Nanobody mutations against a PRC-barrel domain protein

The target is a PRC-barrel domain-containing protein from Pseudohalioglobus lutimaris, possibly one domain of it. The site combines strands with their adjoining loops.

Target sequence: MYLMKKQQPVVTSITRARFPQKRKLLGLRGRQLGDVECCGIDLRSGEVKYIELTTPGQNIRIAWCRVGIDEPSGAFRLLGDAGYN

Starting nanobody: DVQLVESGGGLVQAGGSLRLSCAASGFTFSDYIMYWGRQAPGKGREWVSGINTNGTETAYASSVKGRFTISRDNAKNTLYLQMNNLKPEDTALYYCVKYGIRIVGGTFIGPTPSYWGQGTQVTVSS

Co-folded model of the target and the binder:
Amino acid sequence: MYLMKKQQPVVTSITRARFPQKRKLLGLRGRQLGDVECCGIDLRSGEVKYIELTTPGQNIRIAWCRVGIDEPSGAFRLLGDAGYN
Amino acid sequence: DVQLVESGGGLVQAGGSLRLSCAASGFTFSDYIMYWGRQAPGKGREWVSGINTNGTETAYASSVKGRFTISRDNAKNTLYLQMNNLKPEDTALYYCVKYGIRIVGGTFIGPTPSYWGQGTQVTVSS
């Protein structure tokens, strides 16, 4: 008889949504990092959890807590020390 | 005005079942992610289950997974929670919530106010 160690299930469910218009993502110093067209919304919290940055290879998910709005342009902007320049 | 009116609560013996309903009005029901929450006496609010706008994606707290089923009928503007195999620890005031995120045809339109119902009492006796 094979006994499996109990694992805590990952109870997450994300629903993806498009933004009405794509927005730029800016780095800390204002450099354009690319376009964002989609986000992921967590059904548990009802909050945006991430945005998707479009790249030639594969899209990159960026946690919503690391994203702000650039008031003059309306673009997304990385917050803190994300390392993108 | 947004209204969320819960019904279907009551007193039930452990192992029993109840089906809760939440009648929604005052907004376009099908545009919103909805959830059920509960609050037991002397405890904080607990998220129970959520459902996306068209009902194709659902999520559950680990304490209710396998026993509770969330669903919605957008034609009737009604959210449901089927509760099976009820336990004394499920005793709580159950309320439905309209999330403050509007989504139309898969497009995020923007934040809106969230609204809570008044709740319906579920009491599970041992």

The site spans target T12 to P20 and much of C39 to G46. Numbering is sequential along each chain, with no antibody scheme applied. Every structure and binding outcome here is computed rather than measured. The starting nanobody, which has no reliable pose, is the first lead.

Round 1. After I101->L in CDR3, the binder is predicted to hold the target about as tightly as the current lead does. Neither version settles into a dependable pose, so there are no contacts to compare for these two similar hydrophobic side chains. I101 stays.

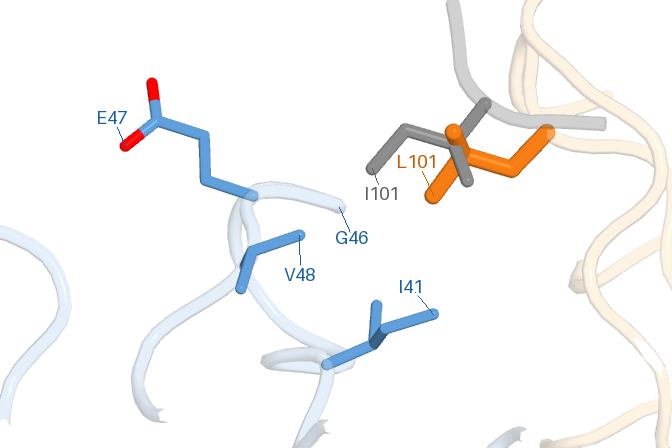
I101->L near target I41, G46 and V48, with the old side chain gray, the new one orange and target residues blue. In every panel, a dashed line is a polar contact in that particular model; a bond that most other predictions lack is treated as absent in the text.

Round 2. With Y99->M in CDR3, the modelled interface is far more stable. A defined pose emerges, with M99 resting against target S45 and G46. Slender, flexible methionine may follow this loop more easily than a rigid tyrosine ring can. The variant becomes the current lead.

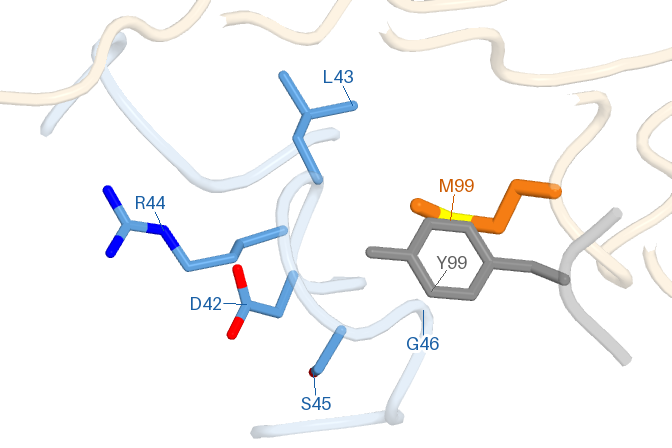
Y99->M beside target D42 to G46.

Round 3. The mutation is F108->I in CDR3, and the predicted verdict is stabilizing. Both residues form a backbone hydrogen bond with target R18, but isoleucine adds packing against target A17, R18, F19 and I41. A compact, branched side chain seems to fit this patch better than a ring. Binder M99 also gains target R44, while binder I101 eases off target G46. I108 is carried forward.

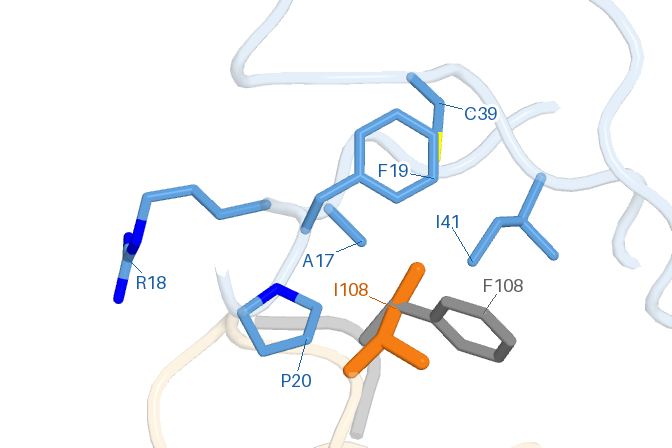
F108->I among target A17, R18, F19 and I41.

Round 4. The T58->H/T107->R variant loses predicted binding strength against the current lead. In CDR2, both T58 and H58 merely graze the target. In CDR3, T107 hydrogen-bonds to target R18 and lies against P20. R107 gains a salt bridge to target E37 and a hydrogen bond to the F19 backbone, but puts positive charge beside R18, and binder I108 loses target F19. Repulsion may outweigh the gains, though neither mutation is isolated. Both are dropped.

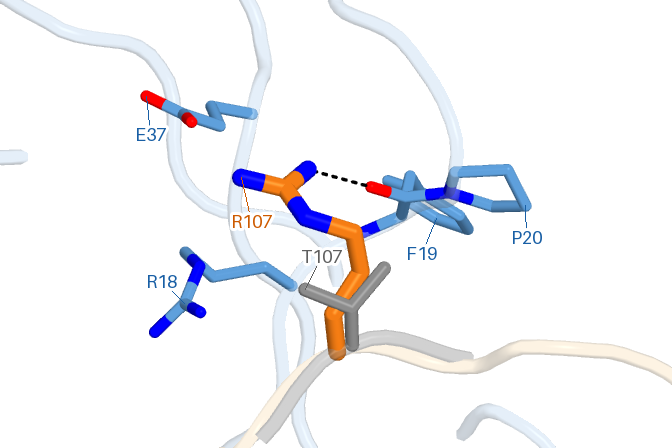
T107->R with target R18, F19, P20 and E37.

Round 5. Y35->S/G106->S likely makes a far looser binder in the model, and no reliable pose remains. In the current lead, Y35 of CDR1 only brushes target R44, while G106 of CDR3 makes a backbone hydrogen bond with target R18. Either substitution could be responsible, and neither is kept.

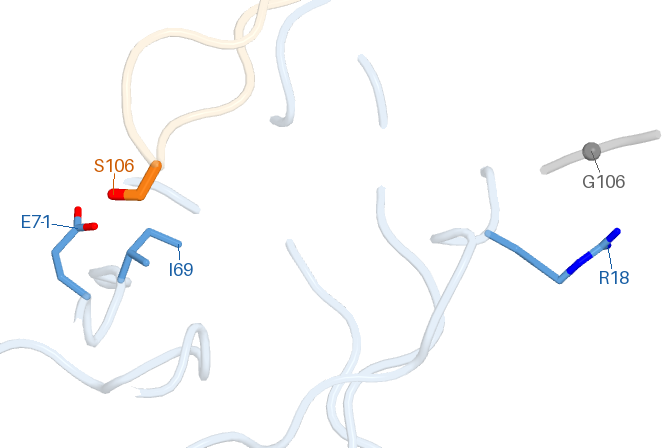
G106->S laid onto the earlier design's pose, near target R18, I69 and E71.

Round 6. After E57->S/A59->V in CDR2, the binder is expected to hold on far more loosely. E57 hydrogen-bonds to and packs against target T15, whereas S57 only skims target I14 and L43. V59 keeps alanine's contacts with target S13 and L43. The lost T15 bond is the more visible suspect, although valine's bulk may also matter. The pair is discarded.

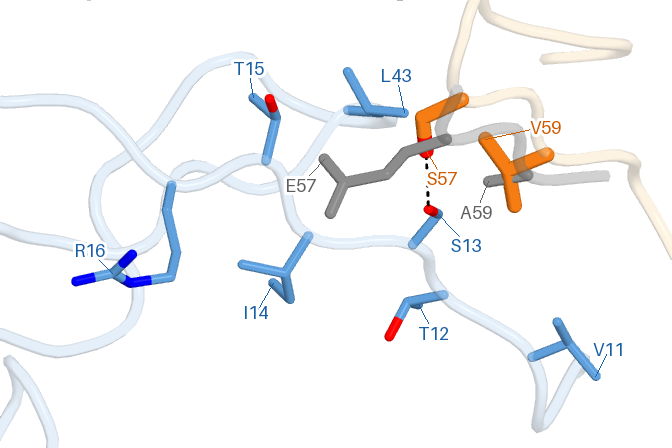
E57->S/A59->V near target S13, I14, T15 and L43.

Round 7. With G106->R in CDR3, the computed interface is far less stable. The defined pose disappears, including glycine's backbone bond to target R18. This single mutation suggests that the loop needs glycine's small size or conformational freedom, and arginine may also be repelled by R18. G106 stays.

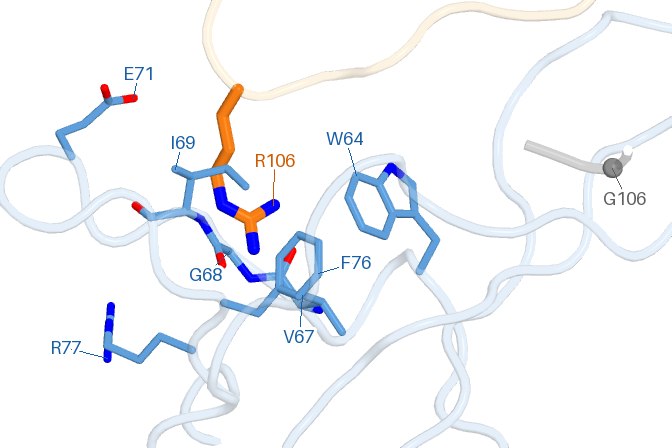
G106->R laid onto the earlier design's pose, near target W64, I69, E71 and F76.

Round 8. The mutations are G50->I/G106->N, and the prediction is strongly destabilizing. G50 in CDR2 lightly touches target L43 and G106 bonds to the target R18 backbone, but the variant has no dependable pose. This fits a need for glycine at 106, though crowding from I50 could contribute. Both are dropped.

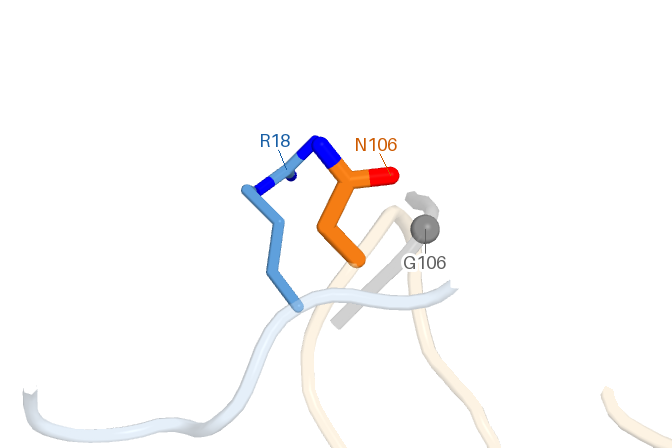
G106->N laid onto the earlier design's pose, beside target R18.

Round 9. The E57->W variant loses much of the current lead's predicted strength. Glutamate's hydrogen bond and packing with target T15 give way to an uncertain pose. Tryptophan cannot accept hydrogen bonds as a carboxylate does, and its rings may be too large for this CDR2 position. The current lead stands.

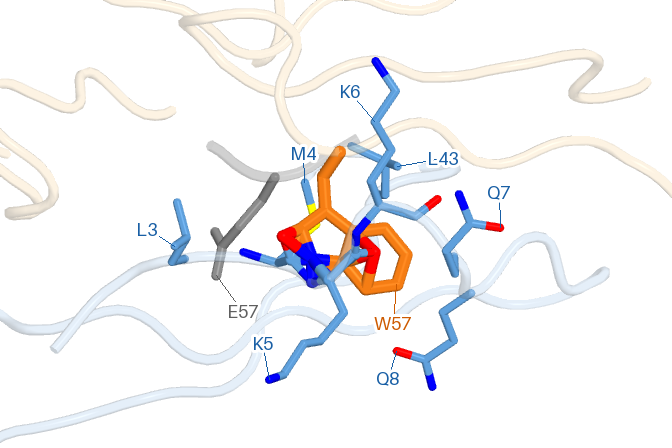
E57->W with target L3 to Q8 and L43.

Round 10. E57->D/I101->L likely makes a tighter binder, according to the prediction. D57 preserves the hydrogen bond and packing with target T15 using a shorter acid. L101 settles against target I41, which I101 only grazed, although binder I108 loses packing with target R18 and F19. The added hydrophobic contact may help, but round 1 tested leucine only without a reliable pose, so credit cannot be divided. Both mutations enter the current lead.

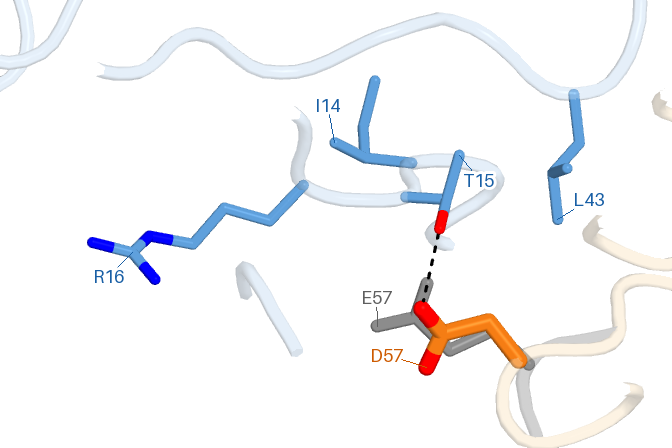
E57->D beside target I14, T15, R16 and L43.

Round 11. After L101->H in CDR3, the modelled binder grips more loosely than the current lead. Histidine still contacts target I41 and adds a hydrogen bond to the target G46 backbone, so the contacts alone do not explain the decline. Burying a polar ring may cost more than the bond returns. L101 stays.

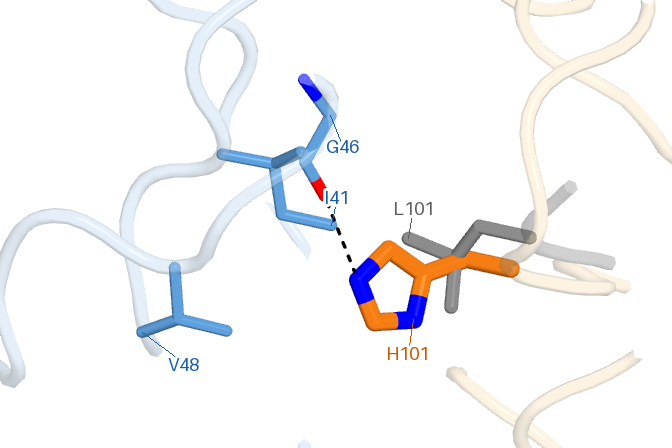
L101->H with target I41, G46 and V48.

Round 12. With L101->E/I108->V in CDR3, the predicted interface is far less stable. The pose shifts, and E101 gives up leucine's packing on target I41, only brushing G46. V108 keeps the backbone bond to target R18 but loses A17, and binder M99 loses target G46. Thinner hydrophobic packing at both positions is a plausible cause. Neither mutation is kept.

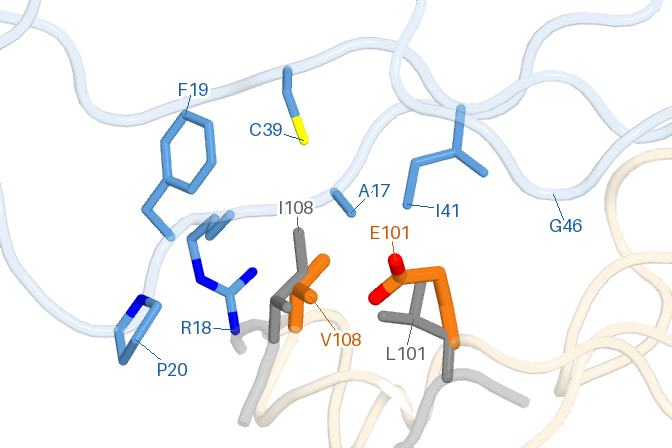
L101->E/I108->V near target A17, R18, I41 and G46.

Round 13. The mutations are D57->N/I108->V, and the computed verdict is strongly destabilizing. Neutral N57 loses aspartate's hydrogen bond to target T15 and makes only glancing contacts. V108 again keeps its backbone bond but misses target A17. New packing of binder I103 on target I41 does not compensate. Either loss could dominate, and the pair is discarded.

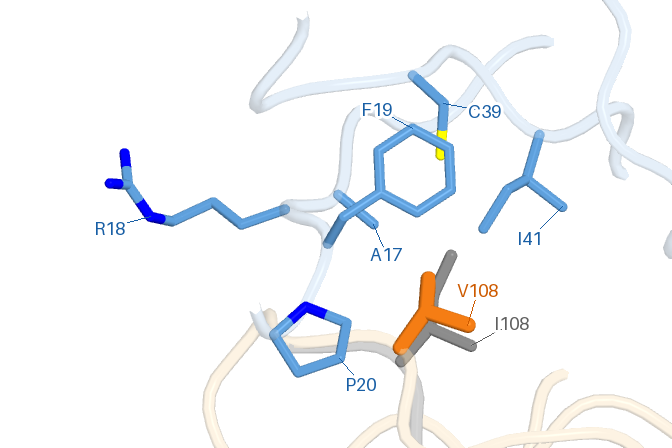
I108->V near target A17, R18, F19 and I41.

Round 14. The G105->Q variant roughly keeps the current lead's predicted strength. This CDR3 position hydrogen-bonds to target R18 through its backbone in both versions, which probably explains its tolerance of a side chain. Binder M99 loses packing on target L43 without evident cost. G105 stays.

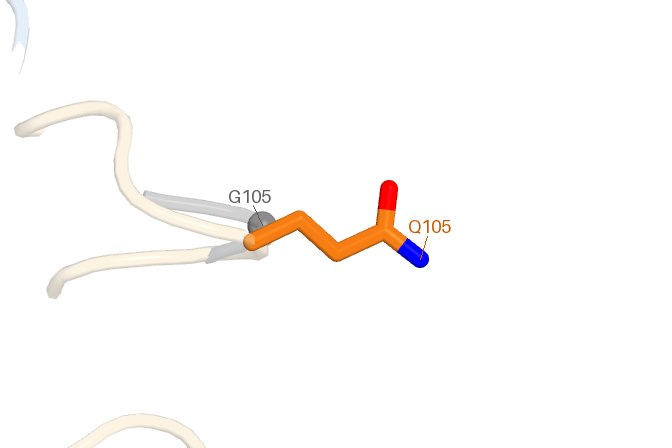
G105->Q, with no target residue close enough to be drawn.

Round 15. L101->S likely makes a looser binder in the model. Serine loses leucine's contact with target I41 and just reaches G46. A new hydrogen bond from binder framework W47 to the target L43 backbone does not make up for it. As with histidine, a polar residue seems to suit this spot less well. L101 stays.

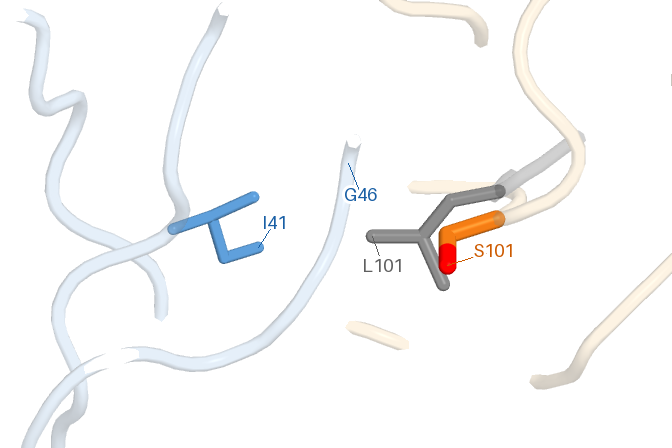
L101->S near target I41 and G46.

Round 16. After I108->E in CDR3, the binder is predicted to hold on far more loosely. Isoleucine covers target A17 and bonds to the R18 backbone, whereas glutamate leaves no reliable pose. Placing a charge on this nonpolar patch is probably costly, even with target R18 nearby. I108 stays.

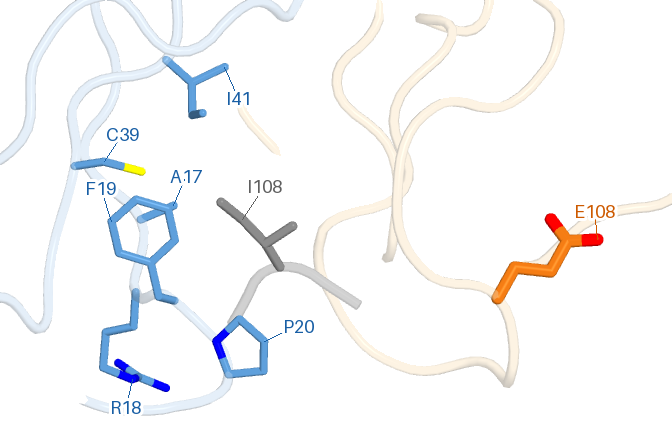
I108->E laid onto the earlier design's pose, near target A17, R18, F19 and I41.

The best design is the round 10 lead, E57->D/Y99->M/I101->L/F108->I. It is predicted to bind far better than the start, with moderate confidence in its interface.

Final sequence: DVQLVESGGGLVQAGGSLRLSCAASGFTFSDYIMYWGRQAPGKGREWVSGINTNGTDTAYASSVKGRFTISRDNAKNTLYLQMNNLKPEDTALYYCVKMGLRIVGGTIIGPTPSYWGQGTQVTVSS

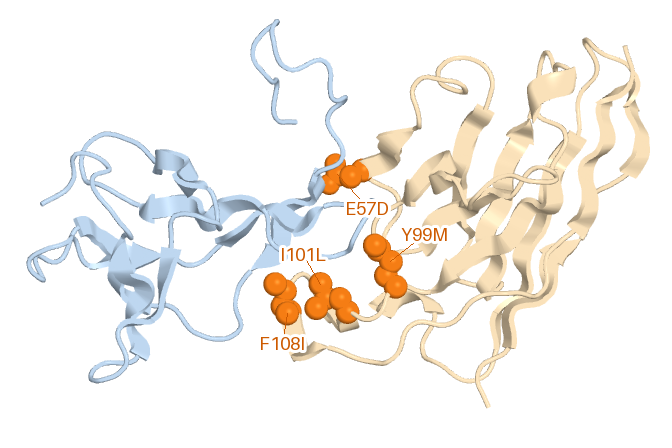
The final complex, with the target pale blue, the binder pale orange and side chains that differ from the start as orange spheres.

The predictions favor a binder that combines hydrogen bonds to target T15 and R18 with nonpolar packing nearby. In CDR3, they favor flexible methionine at 99 along target L43 to G46, leucine at 101 against target I41, and isoleucine at 108 over target A17. The backbones of binder 105, 106 and 108 and the small polar T107 engage target R18, with glycine preferred at 106 and glutamine tolerated at 105. In CDR2, an acid at 57 joins N52 in bonding to target T15. Binder I33 and A59 cover target L43, and framework W47 meets target R44.

The predictions disfavor polar residues at 101, aromatic rings at 99 and 108, an acid at 108, tryptophan at 57 and arginine at 106. Paired mutations also suggest, less firmly, avoiding smaller side chains at 108, neutral residues at 57, other replacements for G106 and positive charge beside target R18.